# Minibinder variants against an Oxalobacteraceae ferredoxin

The target is a ferredoxin from Oxalobacteraceae.

Target sequence: MQATQLRDRFNQVEQCIDNAAQMCEMSSDVPDRLRTCLTELEQESDHAIQAAEQGQAQEQIRQCVSKLEKIGDRAMQACSQSDYIDVQLQNAVRQARKAISSLKQQLH

Starting binder: SPRFSLERLRAFLLTLVAMRYKAIRHSGIEGTEDGKRELAALKRLEAAAKNPKASRAELISGFEGLTEALKKSKNPLDRQLAEFFELVVARLKA

The predicted pose of the binder on its target:
Amino acid sequence: MQATQLRDRFNQVEQCIDNAAQMCEMSSDVPDRLRTCLTELEQESDHAIQAAEQGQAQEQIRQCVSKLEKIGDRAMQACSQSDYIDVQLQNAVRQARKAISSLKQQLH
Amino acid sequence: SPRFSLERLRAFLLTLVAMRYKAIRHSGIEGTEDGKRELAALKRLEAAAKNPKASRAELISGFEGLTEALKKSKNPLDRQLAEFFELVVARLKA
Repeated sequence: MQATQLRDRFNQVEQCIDNAAQMCEMSSDVPDRLRTCLTELEQESDHAIQAAEQGQAQEQIRQCVSKLEKIGDRAMQACSQSDYIDVQLQNAVRQARKAISSLKQQLH
Repeated sequence: SPRFSLERLRAFLLTLVAMRYKAIRHSGIEGTEDGKRELAALKRLEAAAKNPKASRAELISGFEGLTEALKKSKNPLDRQLAEFFELVVARLKA
């Protein structure tokens, strides 16, 4: 995969995570479990982008993306276990998880 | 039902501004029509949020300006975010 295509995929993942986190920040009724997951996604996304920009090994980048996937799965579970979360926030979490999965496939 | 206090609203808006500047920088759209429009709205909102004399109405007006800039974006993720921000604006005005 070309470096430009990988960077575009990371930017897409980060944008999806950022949108979910921004919606969460501006929401009044968000389960703590979901809020924590979105904070972790933001932090791990930052770590993954820094690793890619510093030219770290592909295996280290895959480990960051694997962490993103696990956190995204927990965020999806938090959404499914609650029936009062704004639909827009739920959709943003789903989009972030889907973007992470797409990125992971492209790193194989 | 609790409304955001003026101080809490200011803090939320400054956090949002920082998040939006980061998003624009990472996507590299500063030179595009969409990026310039959002940056101008962010500068106005940031100035209002950092002004200790800004009223609640001035802060909400700045947030509406950012929301309108995102609604005009060619990027559907920006437009989705704007749709959510419209709901937040309505809650702040209630």

All structures and binding changes here come from a computational model assessing predicted interfaces; none is measured.

1. Lys22Met replaces a lysine on binder helix 1 that forms salt bridges with target Glu14 and Asp46. The mutation is predicted to impair binding severely, and the starting design remains the incumbent. No reliable bound arrangement emerges. Methionine has similar reach but no charge, so it probably cannot satisfy these carboxylates.

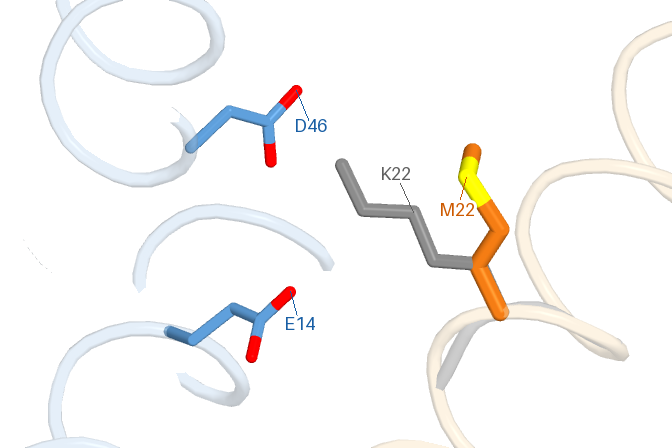
Lys22Met beside target Glu14 and Asp46, with the old side chain gray, the new one orange and target residues blue. Here and below, any dashes link polar atoms that lie close in one sampled model; the discussion ignores those that don't recur across predictions.

2. Leu77Arg and Arg91Glu both alter binder helix 4. Leu77 rests against target Gln15 and Cys16 and has a backbone hydrogen bond to Asn19, while Arg91 pairs with target Asp86. Predicted affinity is far lower, and the binder's placement is uncertain. A buried arginine or repulsion from Asp86 could be responsible.

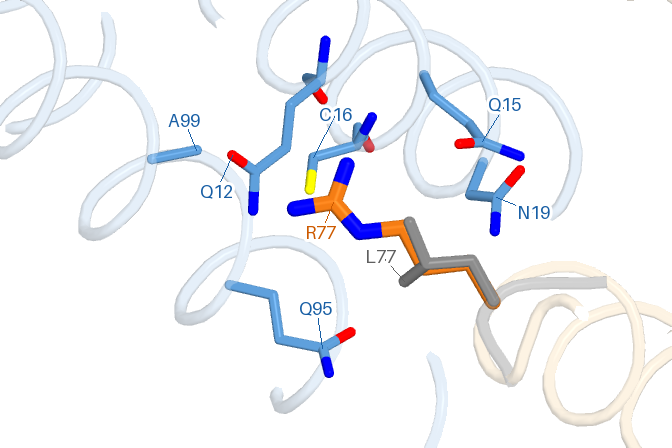
Leu77Arg near target Gln15, Cys16 and Asn19.

3. Leu81Trp enlarges a helix 4 residue nestled among target Asn19, Gln22 and Met23. This is computed to be highly unfavorable. There is no dependable structure to inspect, but the indole may be too bulky for the space.

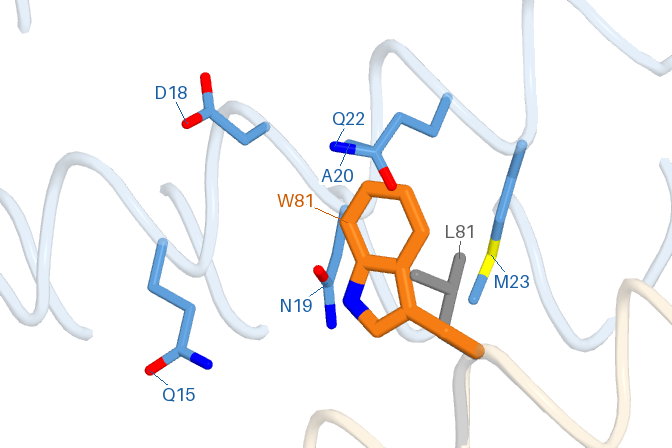
Leu81Trp with target Asn19, Gln22 and Met23.

4. Leu16Glu and His26Phe change helix 1, where Leu16 lies against target Gln22, and His26 hydrogen-bonds to target Glu14 and, through a backbone contact, Asn11. The modelled interaction gets much weaker, leaving no trustworthy pose. Either a charge at a packing position or the loss of histidine's polar ring might explain it.

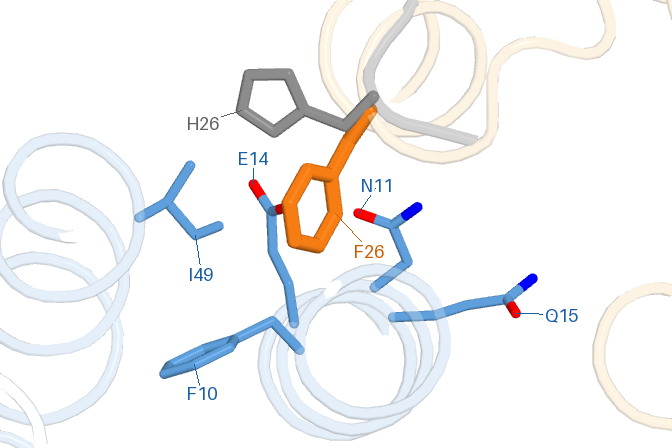
His26Phe near target Asn11 and Glu14.

5. Leu87Phe puts an aromatic ring on helix 4, where leucine contacts target Gln88. It is predicted to improve binding, and the variant becomes the incumbent. Phe87 only grazes Gln88, and binder Arg91 loses its salt bridge to target Asp86, so the contacts do not explain the gain.

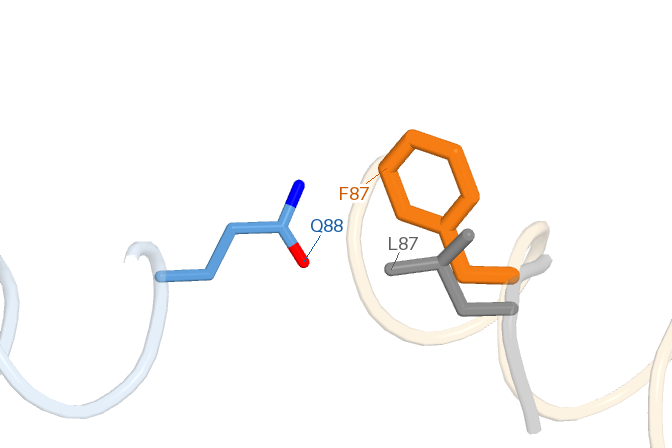
Leu87Phe beside target Gln88.

6. Lys22Asn shortens the helix 1 lysine, which in the incumbent pairs with target Glu14, Asp18 and Asp46. Predicted affinity is much lower. The complex cannot be modelled with confidence; a short, neutral amide presumably lacks both the reach and the charge for this acidic patch.

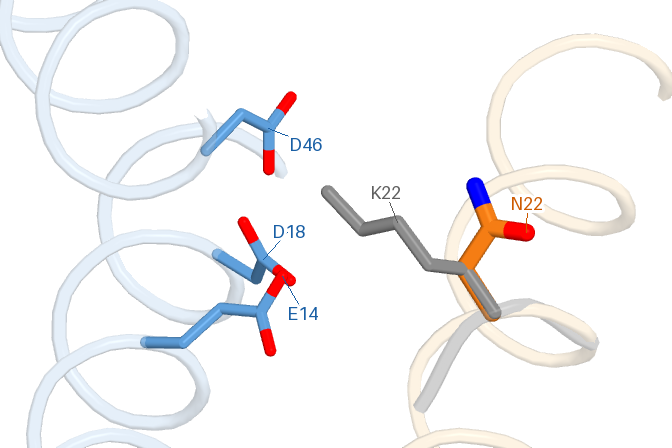
Lys22Asn with target Glu14, Asp18 and Asp46.

7. Phe85Tyr adds a hydroxyl to a helix 4 ring that only brushes target Gln22. The mutation is predicted to be harmful. Tyr85 nevertheless hydrogen-bonds to Gln22 and meets target Met26. Perhaps the new bond does not repay the cost of stripping water from the hydroxyl.

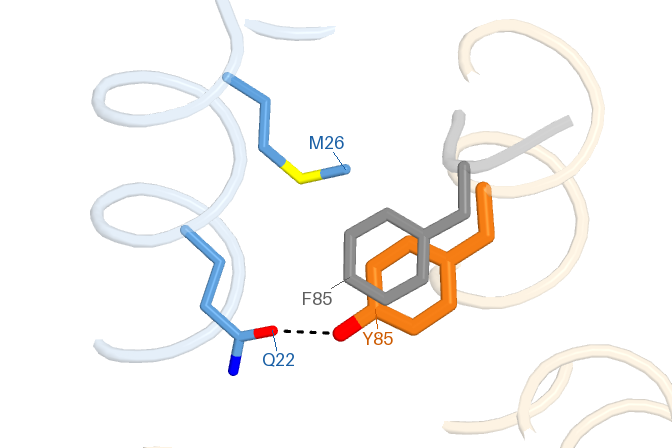
Phe85Tyr beside target Gln22 and Met26.

8. His26Arg comes with Leu81Val. The histidine leans on and hydrogen-bonds to target Glu14, and the leucine touches target Asn19 and Met23. Together they are computed to be unfavorable. Arg26 forms salt bridges with target Glu14 and Asp46 and reaches Ile49, while Val81 keeps only Asn19. Lost packing may outweigh the added charge pairs, although the effects cannot be separated.

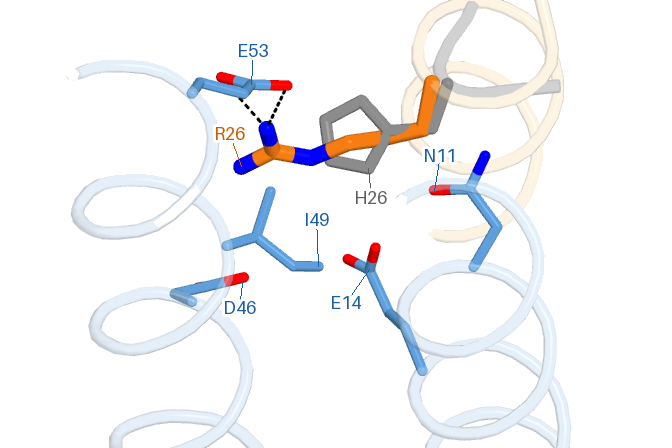
His26Arg among target Glu14, Asp46 and Ile49.

9. Lys22Tyr sets a phenol in place of the amine that bridges target Glu14, Asp18 and Asp46. The modelled interaction gets far weaker. Tyr22 scarcely reaches Glu14 and Asp46, and the binder shifts, separating its Leu16, Asp78 and Leu81 from target Gln22, Gln15 and Asn19, respectively. As with methionine and asparagine, the missing positive charge is the likely cause.

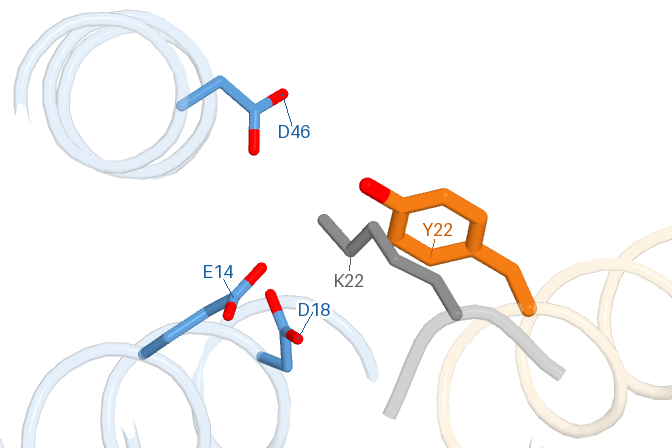
Lys22Tyr with target Glu14, Asp18 and Asp46.

10. Arg20Val removes a helix 1 arginine in marginal contact with target Gln15, Asn19 and Gln22. It is predicted to be very harmful, and no convincing pose results. Such light contacts do not account for this, though the charge may complement the acidic surface nearby, and branched valine suits helices poorly.

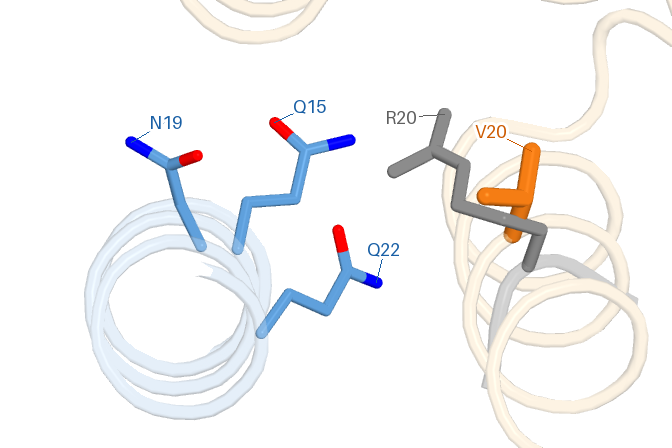
Arg20Val near target Gln15, Asn19 and Gln22.

11. Leu16His makes a polar ring of the helix 1 side chain lying against target Gln22. This is computed to be strongly unfavorable. His16 keeps that contact and hydrogen-bonds to target Gln15 and Gln22, but binder His26 loses its packing against target Glu14, and binder Gln80 its bond to target Gln95. Together with the earlier glutamate variant, this suggests a preference for a nonpolar residue here.

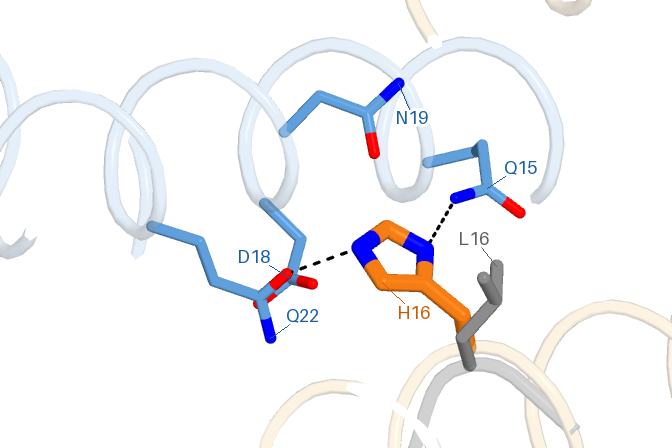
Leu16His beside target Gln15 and Gln22.

12. Ser27Arg on helix 1 and Phe87Lys on helix 4 replace residues that hardly reach target Asn11 and Gln88, respectively. Predicted affinity is much higher, and both mutations pass into the incumbent. Arg27 lies against target Gln15, while Lys87 forms a salt bridge with target Asp86 and a hydrogen bond with Gln88. Binder Thr15, Leu16 and Met19 gain packing against target Glu25, Met26 and Ala21, respectively, though Met19 leaves target Asp18 and binder Phe84 leaves Met26. Long, positive side chains plausibly suit this acidic face, but neither mutation can be credited alone.

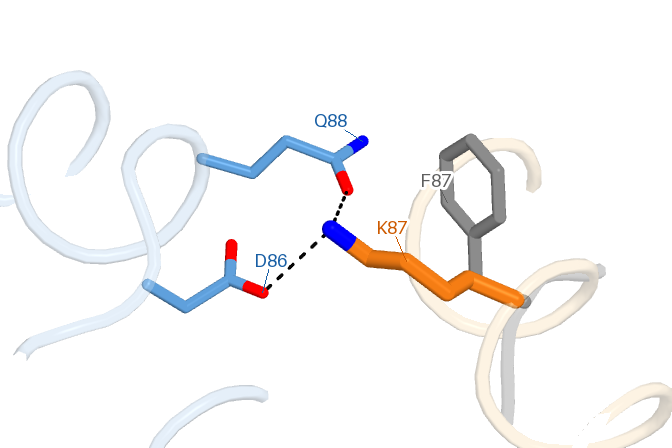
Phe87Lys with target Asp86 and Gln88.

13. Leu77His and Phe84His place imidazoles along helix 4, where Leu77 covers target Gln15 and Cys16, and Phe84 covers target Met23, Asp86 and Gln88. The pair is predicted to impair binding greatly. No binding mode is well defined, possibly because histidine is too polar for one or both sites.

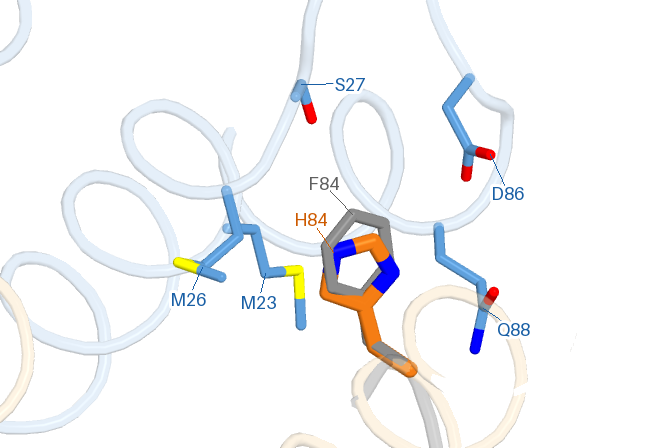
Phe84His near target Met23, Asp86 and Gln88.

14. Leu77Met substitutes a flexible, nonpolar chain for the leucine against target Gln15 and Cys16. It is predicted to be harmless but offers no clear gain, so the incumbent stays. Met77 contacts target Cys16 and Asn19 and retains the backbone hydrogen bond. Elsewhere, gains such as binder Lys22 pairing with target Glu42 may offset losses such as binder Leu81 leaving target Met23.

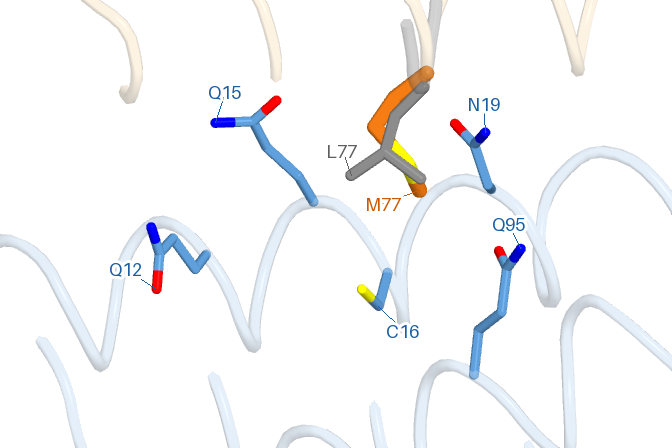
Leu77Met beside target Gln15, Cys16 and Asn19.

15. His26Tyr enlarges the helix 1 ring that touches and hydrogen-bonds to target Glu14. The modelled interaction gets weaker. Tyr26 still touches Glu14 but bonds to target Asp46 instead, and binder Leu81 loses contact with target Asn19. The longer side chain may disturb how the helices sit.

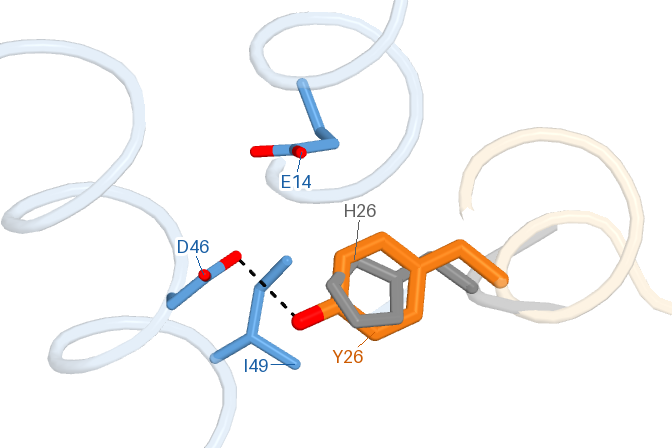
His26Tyr with target Glu14, Asp46 and Ile49.

16. Phe12Ala trims a helix 1 ring that, in the incumbent, only skims target Glu25 and Met26. The mutation is predicted to be helpful and is kept. Ala12 makes similarly faint contact, but Phe4, in a binder loop, now settles against target Met26, Ser27 and Ser28, while binder Asp78 loses its bond to target Gln15. Removing the ring may make room for that loop.

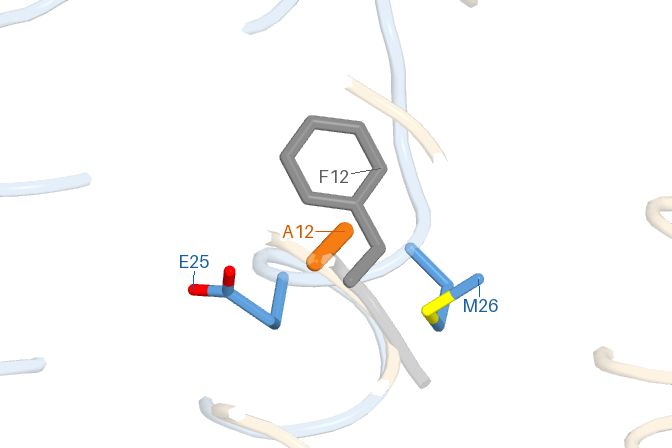
Phe12Ala near target Glu25 and Met26.

The best design of the series carries Phe12Ala, Ser27Arg and Leu87Lys, and its predicted affinity is far higher than the starting binder's.

Final binder: SPRFSLERLRAALLTLVAMRYKAIRHRGIEGTEDGKRELAALKRLEAAAKNPKASRAELISGFEGLTEALKKSKNPLDRQLAEFFEKVVARLKA

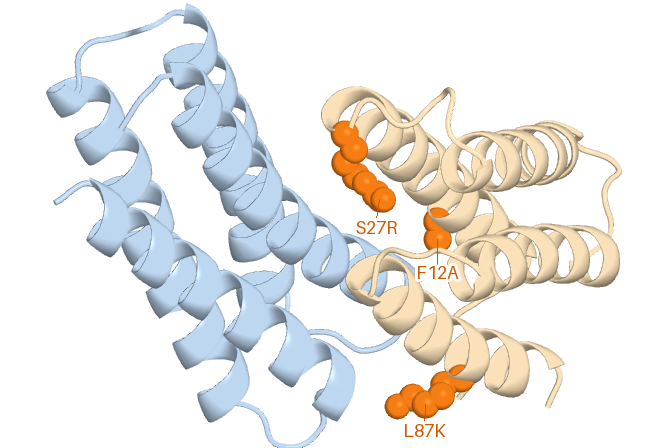
The final complex, with the target pale blue, the binder pale orange and side chains that differ from the start as orange spheres.

The predictions favor a binder that presents helices 1 and 4 to this target, with positive charge facing its acidic groups. The clearest preference is for binder Lys22 near target Asp46 and Glu14, where every neutral replacement tried is computed to be very costly. Binder Arg20 is also worth keeping despite its initially light contacts, and His26 is the preferred partner for target Glu14. Binder Arg27 and Lys87 are favored as a pair, facing target Gln15 and Asp86.

Along the target helix from Gln15 to Met26, the models favor well-fitted nonpolar side chains on the binder: leucine at 16 and 81, leucine or methionine at 77, and phenylalanine at 85 and probably 84. A small residue at binder position 12 appears to let Phe4 join in. The changes to avoid are extra bulk at 81, polar groups at these packing positions, and loss of charge at 20 or 22. An added hydrogen bond or salt bridge is not enough to justify a mutation, since several variants gain one and still have lower predicted affinity.